Fitting an antibody to a helix and loop of S100-B

This site on S100-B from Lates poses two chemical problems at once. A helix offers mostly small side chains that need close packing, then runs into a stretch crowded with both kinds of charge. The binder, an antibody Fv, has to cover the first without stranding polar groups in the second.

The target sequence is MTDLETSMATIIAVFQKYSEREGDKHKLKKSELKDLLNDELPELMAHVKDQATLDSLMESLDTDGDAECDFQEFMTFISMVTVCCHEFFEHEDE

The starting Fv is VH: QVQLVQSGAEVKKPGASVKVSCKASGYNFLTYKMNWVRQAPGQGLEWMGWIFANIDHANYAQKVQGRVTMTADTSTSTAYMDLRSLRSDDTAVYYCAREDLLPIFIGGYGMDVWGQGTTVTVSS VL: DIVMTQTPLSLSVTPGQPASISCKSSQSLEDSSGLSDIYWYLQKPGQPPQLLIYEASNRASGVPDRFSGSGSGTDFTLKISRVEAEDVGIYYCMQDRFFPPTFGQGTKVEIK

Every structure and binding outcome here is computed, and none is measured. H: and L: mark the heavy and light chains, target residues have no prefix, and numbering runs sequentially along each chain.

At the start, the heavy chain lies along the helix from T6 to E20, while the light chain's third loop holds G23 through H26. Each design is made from the running best and compared with it.

Design 1 combines H:N28->I, H:I55->P and H:L102->A, and the modelled interface deteriorates sharply. The original residues touch M1, the A13/V14/K17 patch and the E5/M8/A9 patch, respectively; the mutant cannot be placed with confidence. Proline and alanine both remove nonpolar bulk, but the mutations cannot be judged separately.

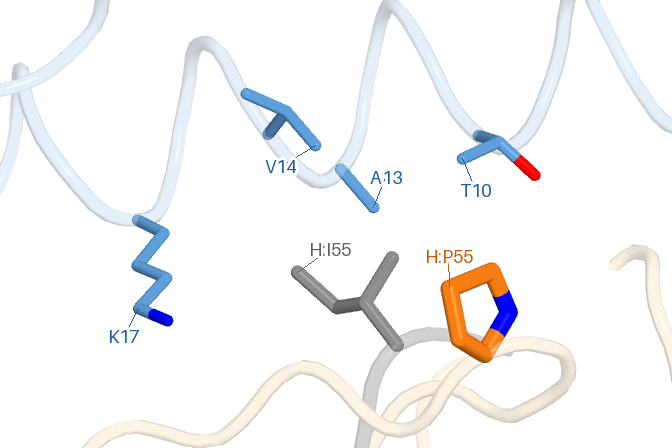
H:I55->P beside T10, A13, V14 and K17, with the old side chain gray, the new one orange and target residues blue. The close-ups each come from a single predicted structure, whose polar contacts are dashed; the text counts only contacts that most of the models share.

Design 2, L:R97->L, is predicted to improve binding and becomes the running best. Leucine gives up arginine's salt bridge to D24 and its contact with H26, but still rests against D24 and keeps the backbone hydrogen bond to K25. Nearby, L:D31 gains contact with H26 and L:F99 loses its backbone bond to G23. The salt bridge is evidently dispensable, perhaps because an exposed ion pair barely repays the water it displaces.

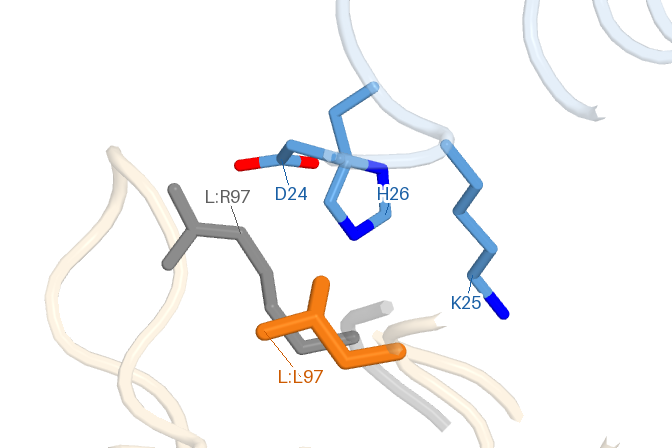
L:R97->L with D24, K25 and H26.

For design 3, with H:L30->F, H:N54->Y and H:L102->V, the predicted effect is strongly negative. No reliable arrangement replaces the old contacts with T6, the A9 backbone and the E5/M8/A9 patch. The rings may crowd the helix, or valine may fall short of it.

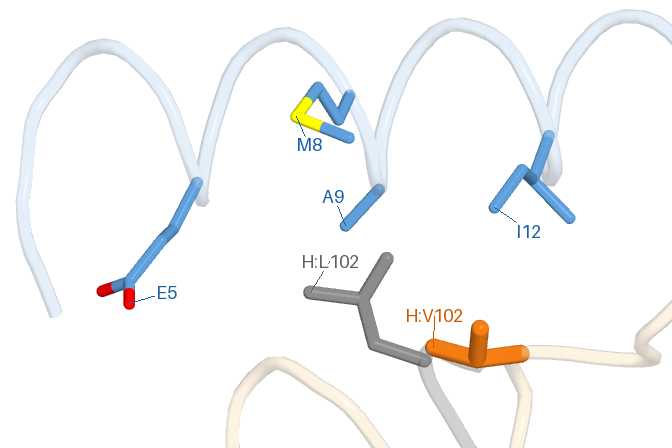
H:L102->V with E5, M8, A9 and I12.

Design 4 brings together H:I55->W, L:D96->V and L:L97->Q, and is predicted to impair binding severely. Its position on the target is uncertain. Valine cannot keep L:D96's salt bridge to K25, tryptophan puts a large ring where isoleucine meets A13 and V14, and glutamine makes the D24 contact polar. Any of these could matter.

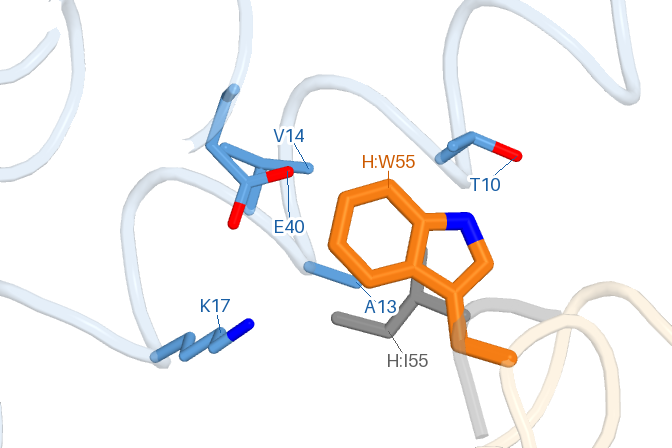
H:I55->W with T10, A13, V14, K17 and E40.

With H:N59->R in design 5, predicted binding is essentially unchanged, so asparagine stays. It already hydrogen-bonds to E20; arginine bonds to that residue's backbone and adds a salt bridge. Again, an ion pair brings no evident advantage.

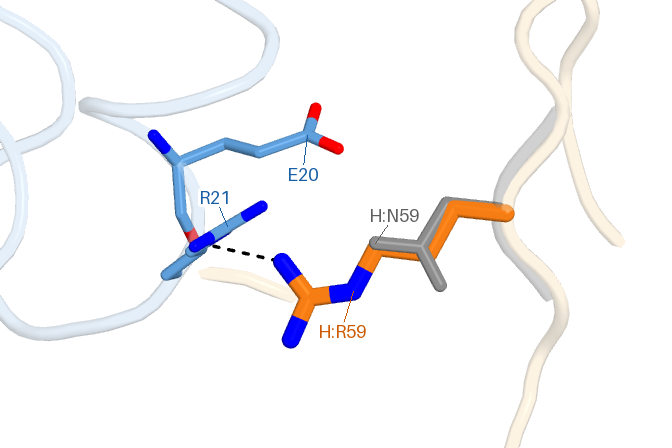
H:N59->R with E20 and R21.

Design 6 carries H:N54->L, H:I55->K, H:N59->H and L:D31->S, and the modelled interface deteriorates greatly. The replaced residues contact the A9 backbone, the A13/V14/K17 patch, E20 and H26, and no trustworthy complex emerges without them. Losing a hydrogen-bonding amide and putting lysine near K17 are both plausible costs.

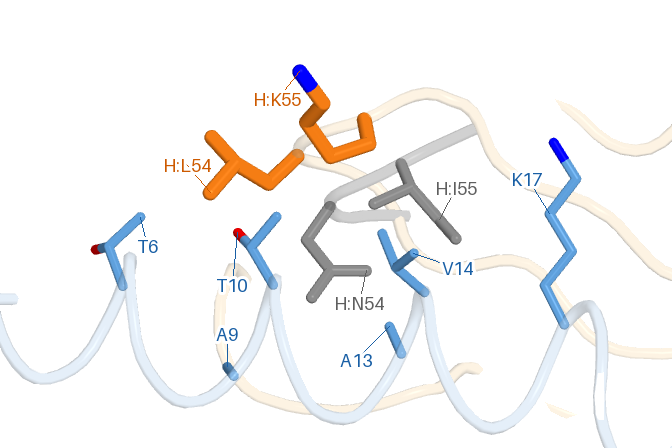
H:I55->K and H:N54->L with T6, A9, T10, A13, V14 and K17.

In design 7, H:K33->F, H:H57->Y, L:S33->D and L:D37->N together have a positive predicted effect, and all are carried forward. Tyrosine keeps histidine's contact with K17 and hydrogen bond to E20, and also lies against E20, while H:N59 loses that packing. H:K33 by now only grazes Q16, and phenylalanine finds no stable partner. L:N37 preserves the bond to H26, whereas L:D33 brings a previously unengaged position unfavorably near D70. Elsewhere, H:I55 reaches T10 and H:L101 reaches A13. Closer helix packing may explain the gain, but no single mutation can claim it.

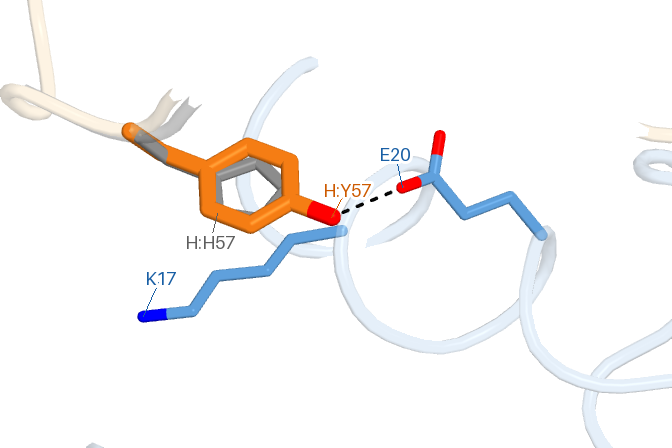
H:H57->Y with K17 and E20.

Design 8 makes just H:I55->V, and the predicted effect is heavily negative. Isoleucine spans T10, A13, V14 and K17; with one carbon fewer, the model no longer settles on a binding mode. This shallow patch seems to need the longer side chain's reach.

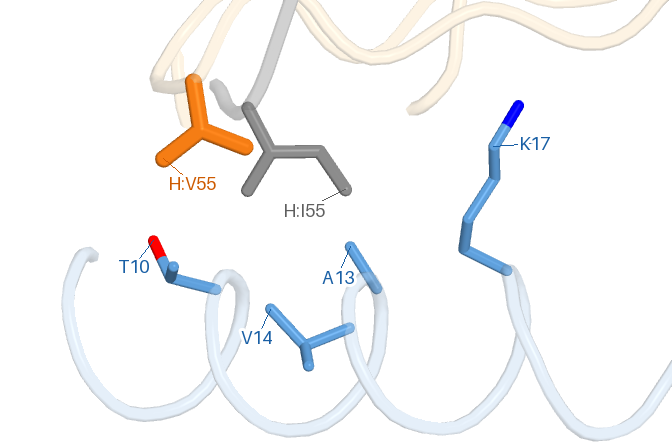
H:I55->V with T10, A13, V14 and K17.

With H:Y32->A, H:W50->H and L:L35->K in design 9, the modelled interface improves, giving a new running best. Tryptophan only brushes Q16 and E20, whereas histidine hydrogen-bonds to E20. The other two positions have no consistent target contact before or after. The heavy chain also resettles: H:N28 bonds to T6, H:F33 meets Q16, and H:F52 trades Q16 for A9, while H:N54 lets go of the A9 backbone and H:I55 of T10.

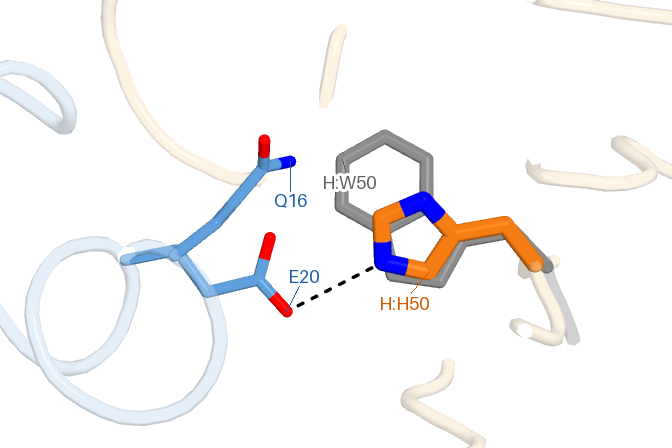
H:W50->H with Q16 and E20.

Design 10, comprising H:F33->A, H:Y57->V and L:D31->E, is predicted to weaken binding greatly. Alanine loses Q16, valine keeps K17 but abandons E20, and glutamate still bonds to H26 without packing against it. H:F52 and H:L101 lose helix contacts too. Removing both rings probably leaves the end of the helix poorly covered.

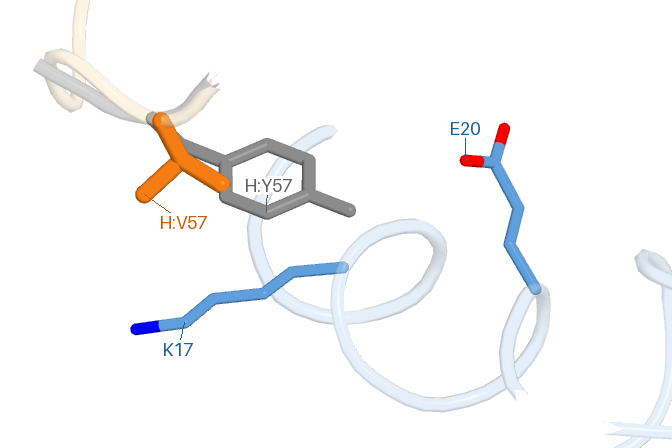
H:Y57->V with K17 and E20.

Design 11 introduces H:L101->D, L:F98->Y and L:F99->Y, and the modelled interface deteriorates badly. The tyrosines retain the phenylalanines' contacts with G23, D24 and E20. Aspartate, however, gives up leucine's hold on A9, I12 and A13 and merely skims Q16, while contacts with T6 and T10 disappear elsewhere. A carboxylate facing a nonpolar patch is the likeliest cause, though it is not tested alone.

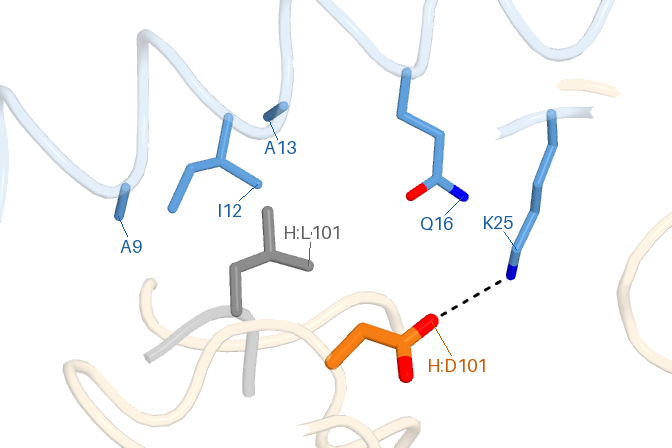
H:L101->D with A9, I12, A13, Q16 and K25.

Design 12 is the reversion H:H50->W, which is predicted to impair binding. Tryptophan leans on Q16 and loses the hydrogen bond to E20. This isolates a preference for histidine, whose compact polar ring presumably fits better beside the glutamate.

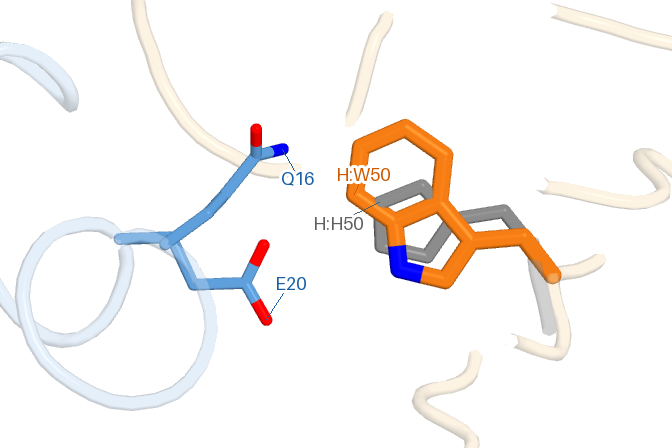
H:H50->W with Q16 and E20.

In design 13, L:S32->H leaves predicted binding about level and is not kept. Serine hardly reaches D24 and K27, while histidine lies against K27 and D70 and hydrogen-bonds to the latter. Extra contacts at this edge apparently count for little.

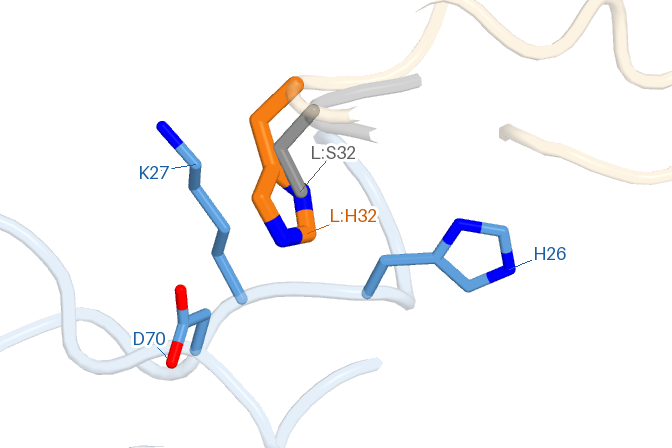
L:S32->H with H26, K27 and D70.

Design 14, H:I55->L, has a neutral predicted effect, and isoleucine remains. Leucine covers the same A13 and V14 and adds T10. Set beside valine, this suggests that sufficient aliphatic bulk matters more than the exact branching.

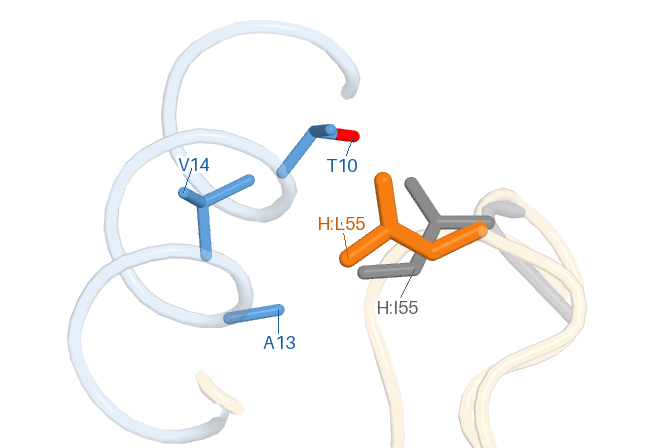
H:I55->L with T10, A13 and V14.

Design 15 groups L:S32->D, L:S36->N and L:I38->L, and the modelled interface is no better or worse, so the running best stands. Aspartate turns serine's glancing contact into a salt bridge with K27 but sits near D24 and D66, so attraction and repulsion may cancel. The other two positions remain unengaged.

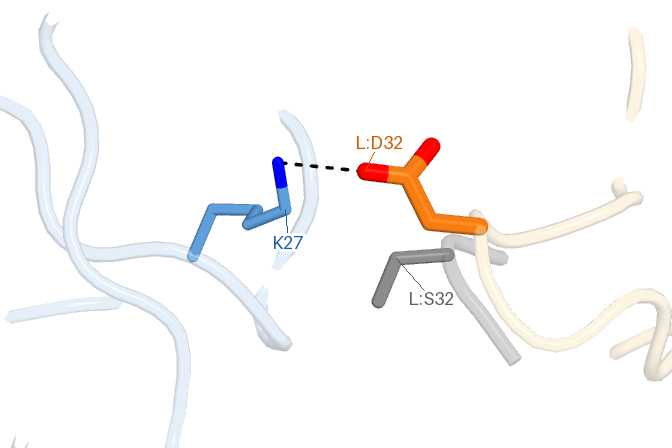
L:S32->D with K27.

For design 16, H:L30->F, H:N54->Y and H:Y57->H, the predicted effect is strongly negative. Phenylalanine shifts from leucine's partner T6 to M1. Tyrosine at H:54 lies on T6 and T10 but loses asparagine's hydrogen bond to T10. Histidine keeps K17 and the E20 bond, without tyrosine's packing on E20. The first two mutations also appear in design 3, which makes this pair of rings suspect.

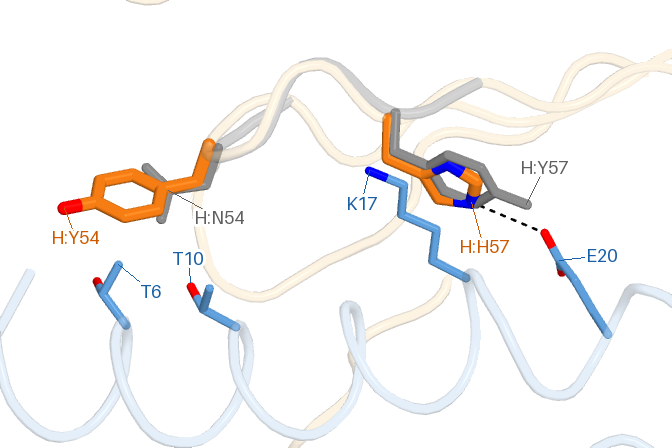
H:Y57->H and H:N54->Y with T6, T10, K17 and E20.

Design 17 combines H:F33->K, H:H50->W and L:L97->K, and is predicted to impair binding substantially. H:K33 swaps packing on Q16 for a hydrogen bond but lies near the like-charged K25. L:K97 forms a salt bridge with D24 and loses leucine's contact with H26. Tryptophan bonds to E20 this time, so that bond alone does not secure a good result. Meanwhile H:F52 slips off A9 and T10, and H:N54 loses T10, suggesting that the new polar contacts do not repay the disturbed packing.

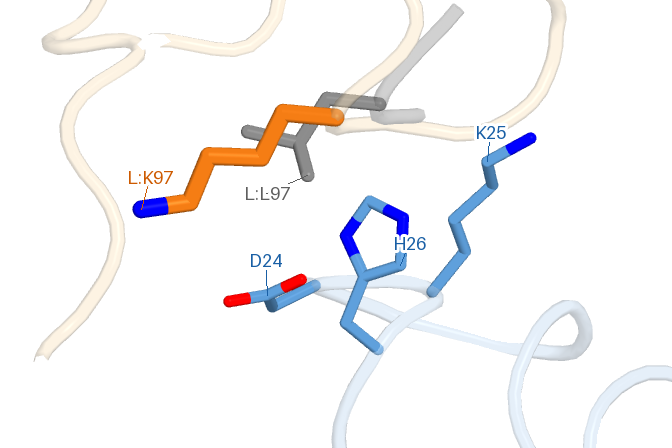
L:L97->K with D24, K25 and H26.

The best overall is design 9, with a confidently modelled interface and predicted binding far better than the start. It carries H:Y32->A, H:K33->F, H:W50->H, H:H57->Y, L:S33->D, L:L35->K, L:D37->N and L:R97->L.

Its sequence is VH: QVQLVQSGAEVKKPGASVKVSCKASGYNFLTAFMNWVRQAPGQGLEWMGHIFANIDYANYAQKVQGRVTMTADTSTSTAYMDLRSLRSDDTAVYYCAREDLLPIFIGGYGMDVWGQGTTVTVSS VL: DIVMTQTPLSLSVTPGQPASISCKSSQSLEDSDGKSNIYWYLQKPGQPPQLLIYEASNRASGVPDRFSGSGSGTDFTLKISRVEAEDVGIYYCMQDLFFPPTFGQGTKVEIK

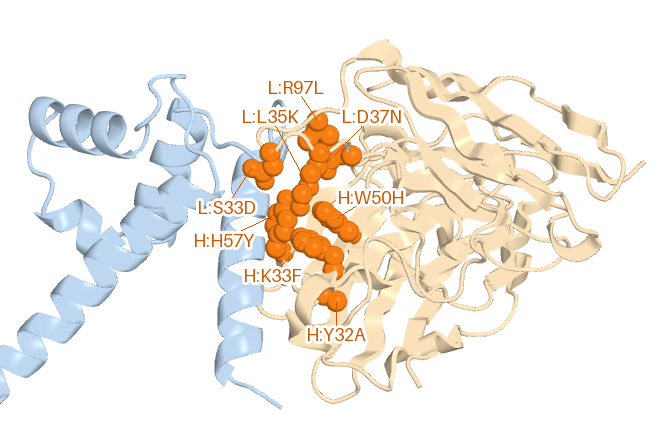
The whole final complex, with the target pale blue, the binder pale orange and side chains that differ from the start as orange spheres.

The predictions favor nonpolar cover along the helix from H:F52, H:L101, H:L102 and isoleucine or leucine at H:55, with H:N28 and H:N54 bonding to the threonines. Around Q16 and E20, they favor histidine at H:50 and, less certainly, rings at H:33 and H:57. On the loop, they prefer leucine to arginine at L:97, in a design that retains L:D96 against K25, L:D31 against H26 and phenylalanines at L:98 and L:99. The clearest things to avoid are valine at H:55 and tryptophan at H:50; grouped mutations also warn against charge at H:101 and paired rings at H:30 and H:54. Added salt bridges bring no predicted gain in these designs, so close packing and well-placed hydrogen bonds come first.